User: The target is the enamine deaminase RidA from Pseudomonadota: MKKPIIPEEFKHYFDDWHFSPAIESDGTVYLSGVTAARKDKQISTNPEEQFHDAFYKLGVYLNAAGLTYDDILEMTTFHIDLKKHIDVFSKVKDEYVKKPFPAWSAIGVSEFIPLNALVEMRVVARR

The starting nanobody is: QWQLVESGGGLVQAGGSLRLSCTASGFTFSESSFGWYRQTAGNEREWVAAIYPTGDTVYADSVKGRFTISRDNAKNTVYLQMNSLKPEDTAVYYCAASVGLPGPGRGGRRYWGQGTPVTVSS

Folding the sequences together gives this model.
Amino acid sequence: MKKPIIPEEFKHYFDDWHFSPAIESDGTVYLSGVTAARKDKQISTNPEEQFHDAFYKLGVYLNAAGLTYDDILEMTTFHIDLKKHIDVFSKVKDEYVKKPFPAWSAIGVSEFIPLNALVEMRVVARR
Amino acid sequence: QWQLVESGGGLVQAGGSLRLSCTASGFTFSESSFGWYRQTAGNEREWVAAIYPTGDTVYADSVKGRFTISRDNAKNTVYLQMNSLKPEDTAVYYCAASVGLPGPGRGGRRYWGQGTPVTVSS
């Protein structure tokens, strides 16, 4: 049976956009795509700062399930201007995601719904 | 400072019951999710059960129908009621939570209690 995980700050995703920030089933947690978008805040146009903000938000989702970055099994990351930004993104990622590293795919895309978003992270975590 | 303290472990015969407690301090308890894990010598910790702020619960298949996780927000305490115990349930049981702000070197880490040993004899 699936259990929605809805951090209070992001309840508007559930109520207004009709998706759950995360879903848990049988100890596995599936996260919706995470950008740096926050209610009442603009996404930073500085890439490094934005990437830290995105990882902060990912942490909020994980913490709502009682999990941490260490519980990530798989990441798919979608990037605007992938080759331009991937070195900075990888440096920031290394501050949060430690050994043993999750499976990871990084893919370039043309746009995201939130204005100024440079990255969206799709994560699967397990207890 | 965040702290988790487990209690209630002990020696019990197969088929018996035991109730573990985990008291949390330094947390925003009512907004946190908690889990129970167990570990036998030489093995990685195994997840057992989790409980959300809403009271919703999730269980590992090996304990489903026998164990019940619950919470008492007024006492800042999480419980694990273990029924129909089997020798394979013998382990050190740990309470865990992830609390605080996520980020490098702070928050986003799982906090563990010191564990409470449970031995189930035949």

Model: All structures and outcomes here are computed predictions, untested by experiment.

User: The first mutant changes binder Gly108 to Pro in CDR3, numbering each chain sequentially. The glycine backbone hydrogen-bonds to target Thr68. Does this weaken or strengthen the grip?

Model: It greatly strengthens the predicted grip, and this mutant becomes the current lead. Pro108 rests against target Gly59, Asn63, Thr68 and Tyr69, although binder Pro102 and Pro104 lose some contacts. A nonpolar side chain probably fills space that glycine leaves empty.

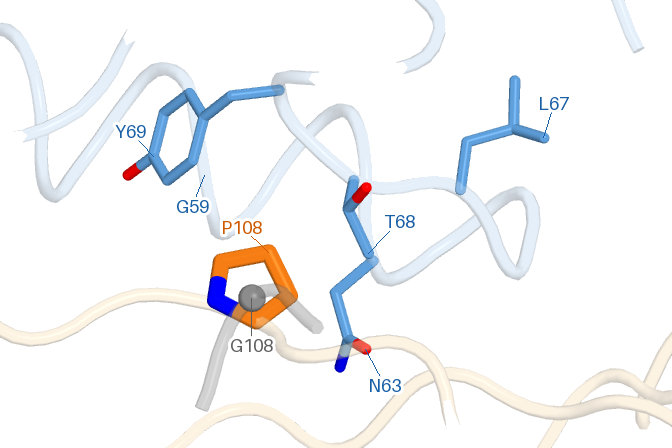
Gly108 to Pro, with the old residue gray, the new one orange, and target Gly59, Asn63, Leu67, Thr68 and Tyr69 blue. Each close-up shows one of several predicted models, with close polar atoms joined by dashes; the text counts only contacts that most of the models share.

User: Binder Val58 in CDR2 lies against target Glu24 and Asp26. Does Val58 to Asn give stronger binding than the current lead?

Model: No, predicted binding weakens sharply, and the binder cannot be placed reliably. The position may need a nonpolar surface.

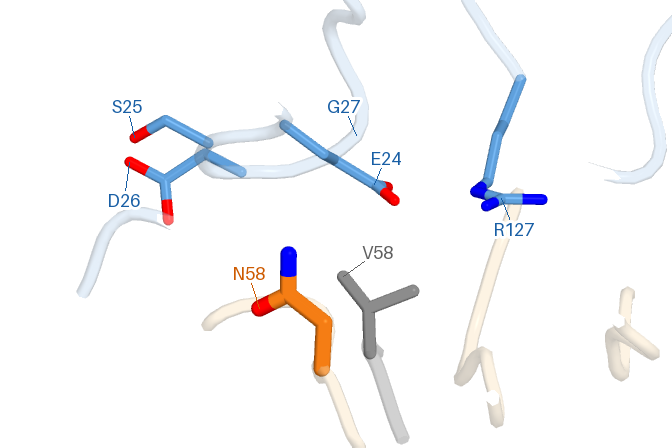
Val58 to Asn, with target Glu24, Asp26 and Arg127.

User: Binder Gly105 in CDR3 grazes target His52 and Tyr96. Gly105 to Ala would impair recognition. True?

Model: True, recognition is predicted to suffer. Ala105 makes no consistent target contact, and the contacts leave the cause unclear.

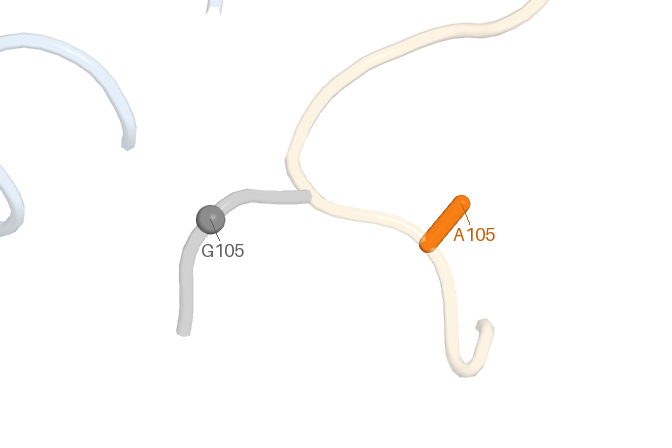
Gly105 to Ala, with the old binder laid onto the new pose.

User: Binder Ala50 in CDR2 touches target Arg127. Would Ala50 to Lys compromise the hold?

Model: Yes, the modelled hold is much weaker. The binder adopts a different pose, with Lys50 forming salt bridges to target Glu49 and Asp53. A long, positive side chain probably fits poorly beside Arg127.

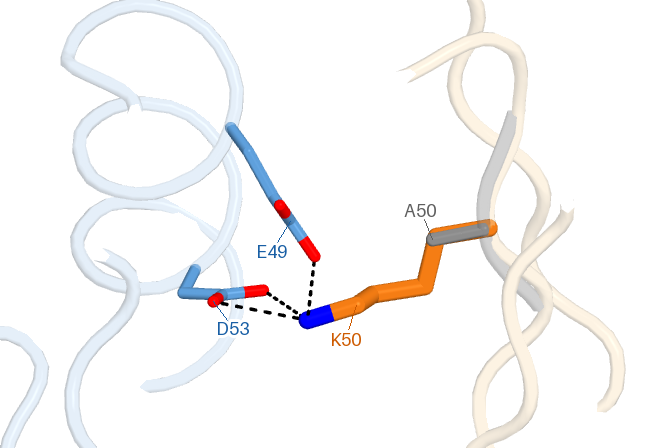
Ala50 to Lys, with target Glu49 and Asp53 and the old binder laid onto the new pose.

User: Binder Tyr52 in CDR2 contacts target Ile5, Glu24 and Ala65, and hydrogen-bonds to Glu24 and Arg127. Does Tyr52 to Ile weaken or strengthen the grip?

Model: It weakens the predicted grip. Ile52 only skims target Ala64, Ala65 and Gly66, while binder Ser33, Ala50 and Val58 lose contacts. Isoleucine likely misses both the ring's reach and the hydroxyl's hydrogen bonds.

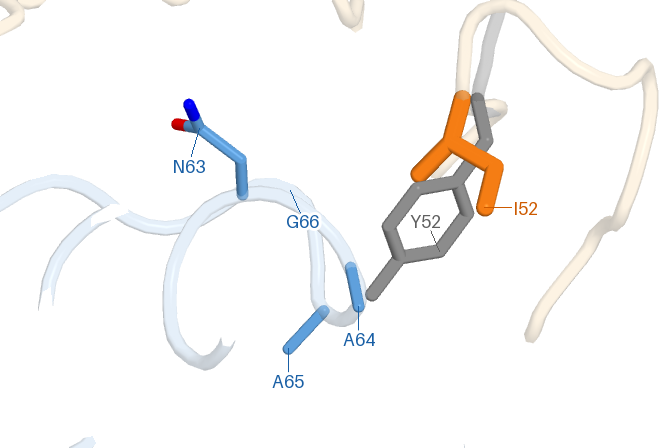
Tyr52 to Ile, with target Asn63 through Gly66 and the old binder laid onto the new pose.

User: Binder Pro108 sits against target Gly59, Asn63, Thr68 and Tyr69. Does Pro108 to Val bring stronger binding?

Model: Yes, stronger binding is predicted, making this the current lead. Val108 covers the same patch. Binder Pro104 gains contact with target His52 and binder Gly105 bonds to target Tyr96, though binder Ser98 loses a hydrogen bond. Valine may fill the space while letting the loop settle more freely.

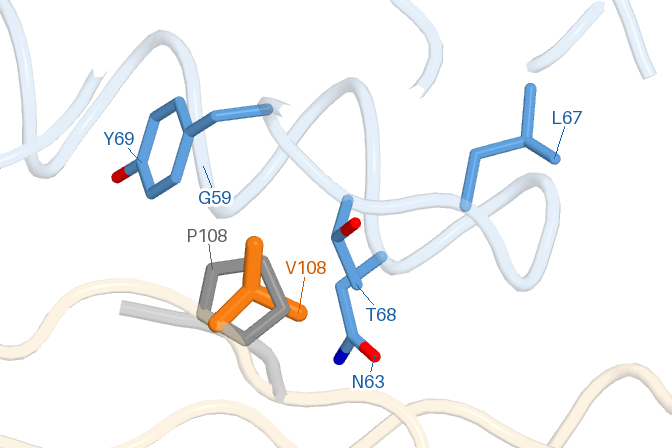
Pro108 to Val, with target Gly59, Asn63, Thr68 and Tyr69.

User: The backbone of binder Thr57 in CDR2 hydrogen-bonds to target Lys3. Thr57 to Tyr would impair recognition. True?

Model: True, predicted recognition is badly impaired. Tyr57 only brushes Lys3. Binder Asp56 gains a salt bridge to that lysine, but binder Tyr52 loses contact with target Ala65 and its bond to Arg127. The bulky ring may displace CDR2.

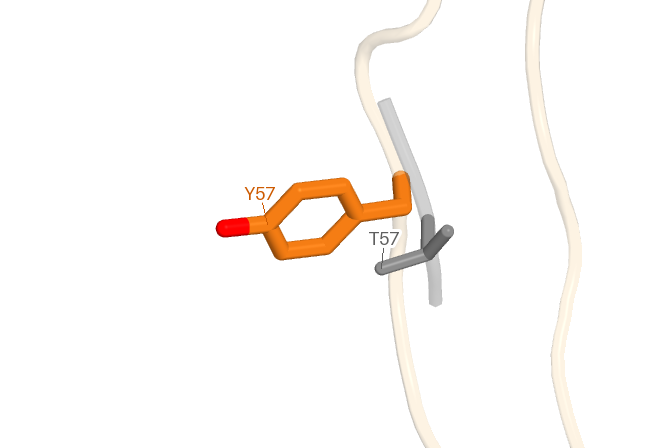
Thr57 to Tyr in close-up.

User: Binder Asp56 in CDR2 lightly touches target Lys3. Would Asp56 to Gln compromise the hold?

Model: Yes, severely, according to the prediction. Gln56 touches Lys3 just as lightly, so contacts alone do not explain it. Losing a negative charge near the lysine may matter.

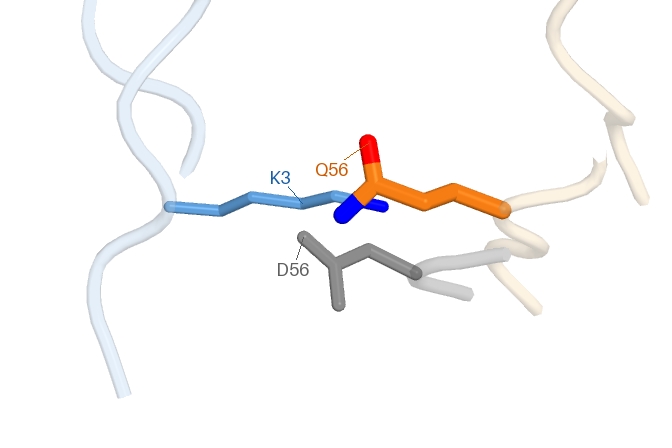
Asp56 to Gln, with target Lys3.

User: The backbone of binder Val99 in CDR3 hydrogen-bonds to target Asn63. Does Val99 to Leu weaken or strengthen the grip?

Model: It greatly weakens the computed grip. Leu99 merely grazes Asn63, and the backbone hydrogen bonds from binder Thr57 and Gly105 also disappear. Valine's branching near the backbone may help shape the loop.

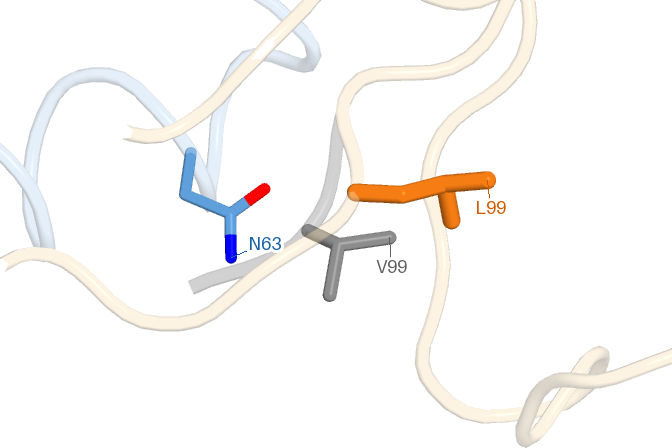
Val99 to Leu, with target Asn63.

User: In the current lead, binder Val58 contacts target Lys3 and Glu24. Does Val58 to Arg bring stronger binding?

Model: No, predicted binding falls steeply, with no dependable pose. Despite the nearby acidic residues, this spot seems to prefer something compact and nonpolar.

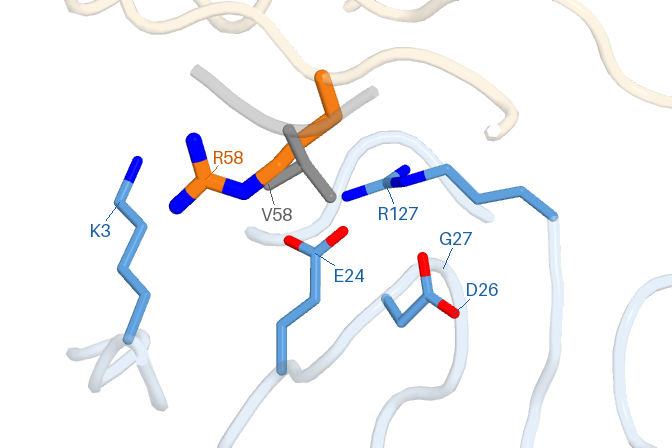
Val58 to Arg, with target Lys3, Glu24, Asp26 and Arg127.

User: Binder Ser98 in CDR3 hydrogen-bonds to the side chain and backbone of target Asn63 and touches Gly66. Ser98 to Asn would impair recognition. True?

Model: True, a large loss is predicted, and the binder's placement becomes uncertain. Asparagine is also polar, but is probably too large to reproduce serine's close bonds.

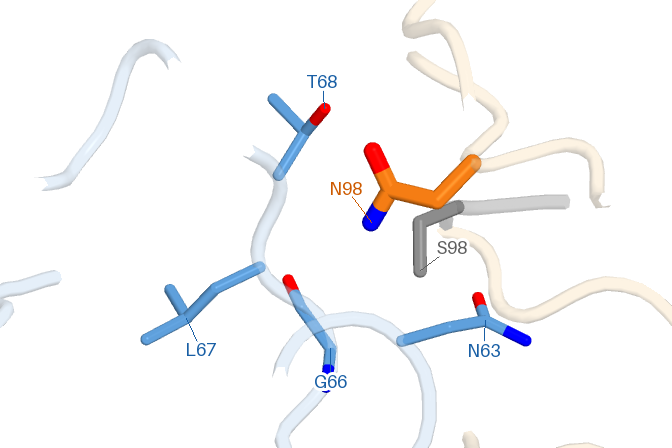
Ser98 to Asn, with target Asn63, Gly66, Leu67 and Thr68.

User: Binder Gly107 in CDR3 skims target Tyr69 and Tyr96. Would Gly107 to Met compromise the hold?

Model: Yes, the expected hold is far weaker. Met107 leans on Tyr96, and binder Ser98 and Val108 gain hydrogen bonds, while binder Ala50 loses target Arg127. These contacts hardly explain the drop; the loop may need glycine's flexibility here.

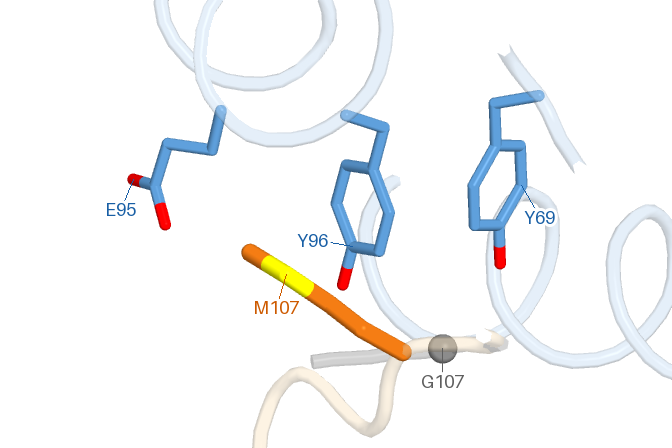
Gly107 to Met, with target Tyr69, Glu95 and Tyr96.

User: Binder Ser33 in CDR1 hydrogen-bonds to the backbone of target Ala64 and touches Ala65. Does Ser33 to Val weaken or strengthen the grip?

Model: It strengthens the predicted grip, so Val33 joins Val108 in the current lead. Val33 nestles against target Ala65 and Gly66. Target Lys3 trades its bond to binder Thr57 for contact with binder Tyr52 and a salt bridge with binder Asp56. Nonpolar packing and this rearrangement apparently outweigh the lost hydrogen bonds.

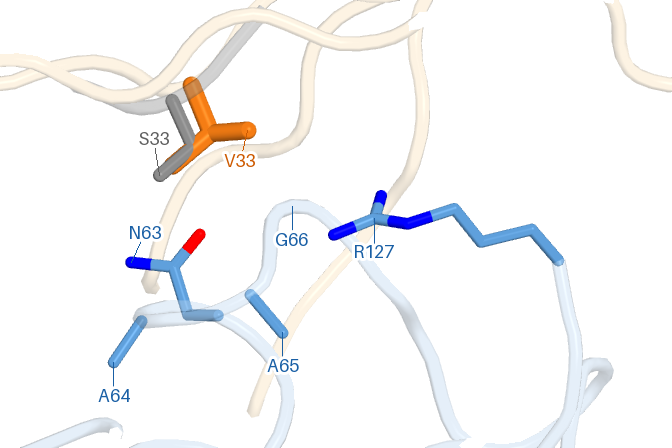
Ser33 to Val, with target Ala64, Ala65 and Gly66.

User: Binder Pro104 in CDR3 rests on target His52. Does Pro104 to Arg bring stronger binding?

Model: No, predicted binding roughly matches the current lead, which keeps proline. Arg104 retains the His52 contact and adds a salt bridge to target Glu49, perhaps offset by the cost of ordering a flexible side chain.

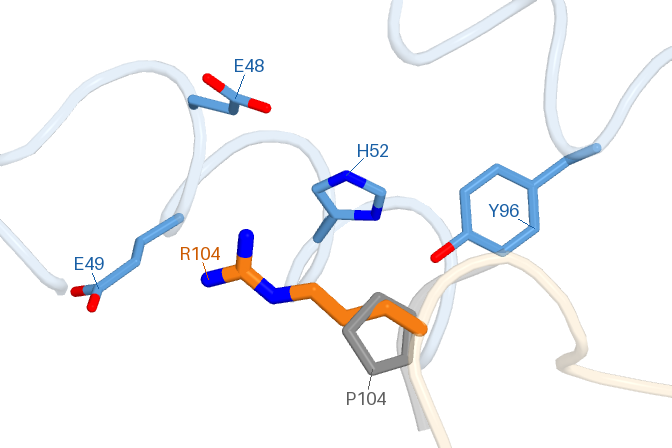
Pro104 to Arg, with target Glu49, His52 and Tyr96.

User: Binder Val33 lies against target Ala65 and Gly66. Val33 to Gln would impair recognition. True?

Model: True, modelled recognition suffers greatly. Gln33 touches the same residues, so the likely problem is a longer, polar side chain on a small nonpolar patch.

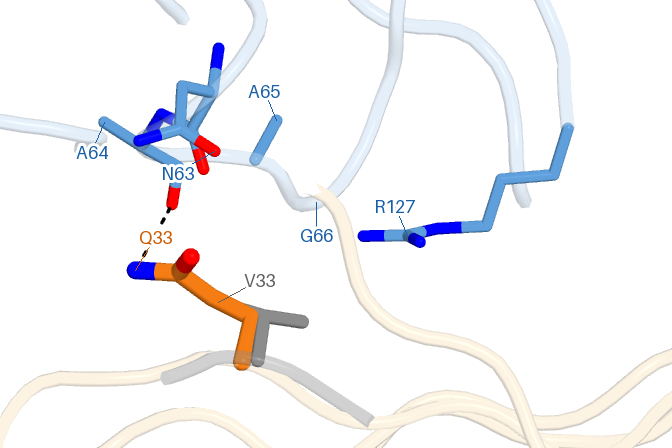
Val33 to Gln, with target Ala64, Ala65 and Gly66.

User: The backbone of binder Gly105 now hydrogen-bonds to target Tyr96. Would Gly105 to Trp compromise the hold?

Model: Unlikely; the predicted hold stays about the same, and the current lead keeps glycine. Trp105 preserves that bond, contacts target Glu49 and His52, and hydrogen-bonds to Asp53. Binder Pro104 loses its His52 contact, so gains and losses may cancel. Size alone therefore seems not to explain the earlier alanine result.

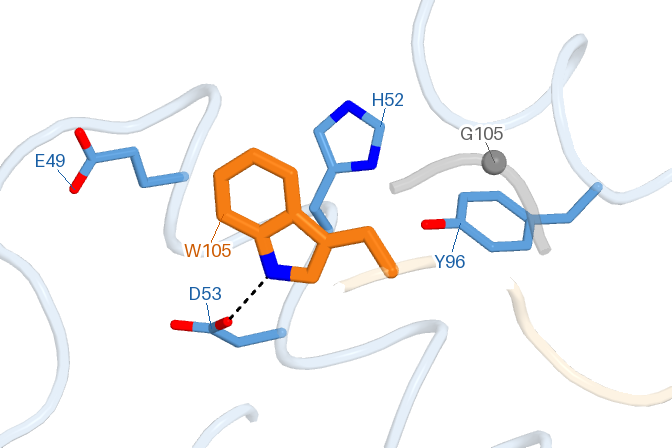
Gly105 to Trp, with target Glu49, His52, Asp53 and Tyr96 and the old binder laid onto the new pose.

User: With Val33 in the binder, its Val58 contacts target Glu24 and Asp26. Does Val58 to Arg bring stronger binding in this setting?

Model: No, predicted binding is again much weaker, and no trustworthy pose emerges. Arginine may be too long, or be repelled by target Lys3 and Arg127.

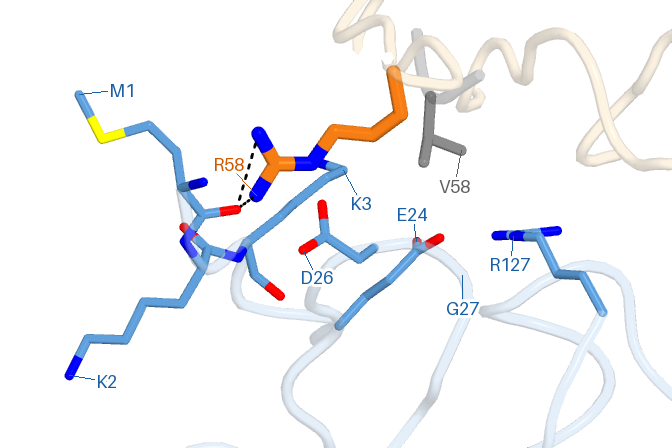
Val58 to Arg, with target Lys3, Glu24, Asp26 and Arg127.

User: Binder Tyr52 now contacts target Lys3, Ile5 and Ala65, and hydrogen-bonds to Glu24 and Arg127. Does Tyr52 to Phe weaken or strengthen the grip?

Model: It weakens the predicted grip drastically. Phe52 still meets Lys3 and Ile5 but loses Ala65 and the hydrogen bonds. Since only the hydroxyl is removed, that group probably anchors the ring.

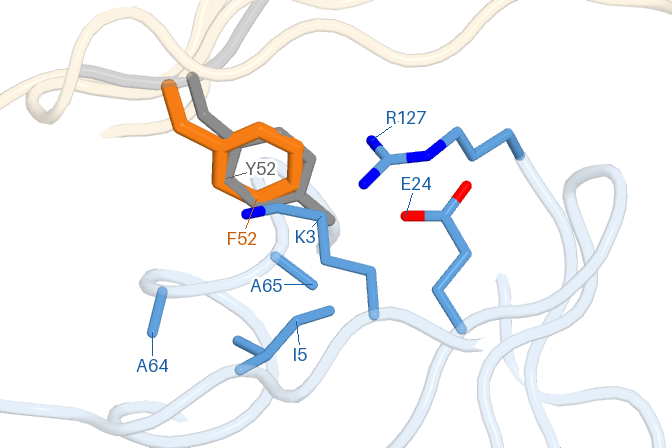
Tyr52 to Phe, with target Lys3, Ile5, Glu24, Ala65 and Arg127.

User: Which mutant is best overall?

Model: The one carrying Ser33 to Val and Gly108 to Val, which has a confidently modelled interface and is predicted to bind far better than the start: QWQLVESGGGLVQAGGSLRLSCTASGFTFSESVFGWYRQTAGNEREWVAAIYPTGDTVYADSVKGRFTISRDNAKNTVYLQMNSLKPEDTAVYYCAASVGLPGPGRGVRRYWGQGTPVTVSS

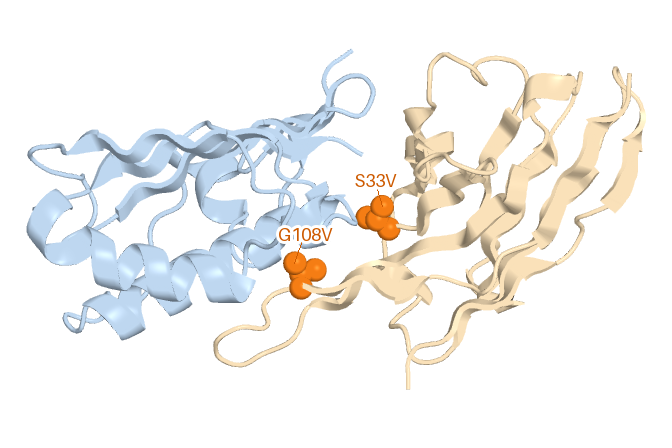
The final complex, with the target pale blue, the binder pale orange, and binder Val33 and Val108 side chains as orange spheres.

User: What does this target want from a binder?

Model: The predictions favor compact nonpolar side chains, with valine the best tried, at binder position 108 against target Gly59, Asn63, Thr68 and Tyr69, at 33 against target Ala65 and Gly66, and at 58 beside target Glu24 and Asp26.

They also favor precise polar partners: binder Tyr52 with its hydroxyl for target Glu24 and Arg127, a small Ser98 for target Asn63, and an acidic Asp56 for target Lys3.

They disfavor the larger replacements tried at binder Ala50, Thr57, Ser98, Val99 and Gly107, and polar or charged ones at 33 and 58. Binder positions 104 and 105 tolerate arginine and tryptophan respectively, though alanine at 105 fares worse, and their added contacts around target Glu49 bring no predicted gain.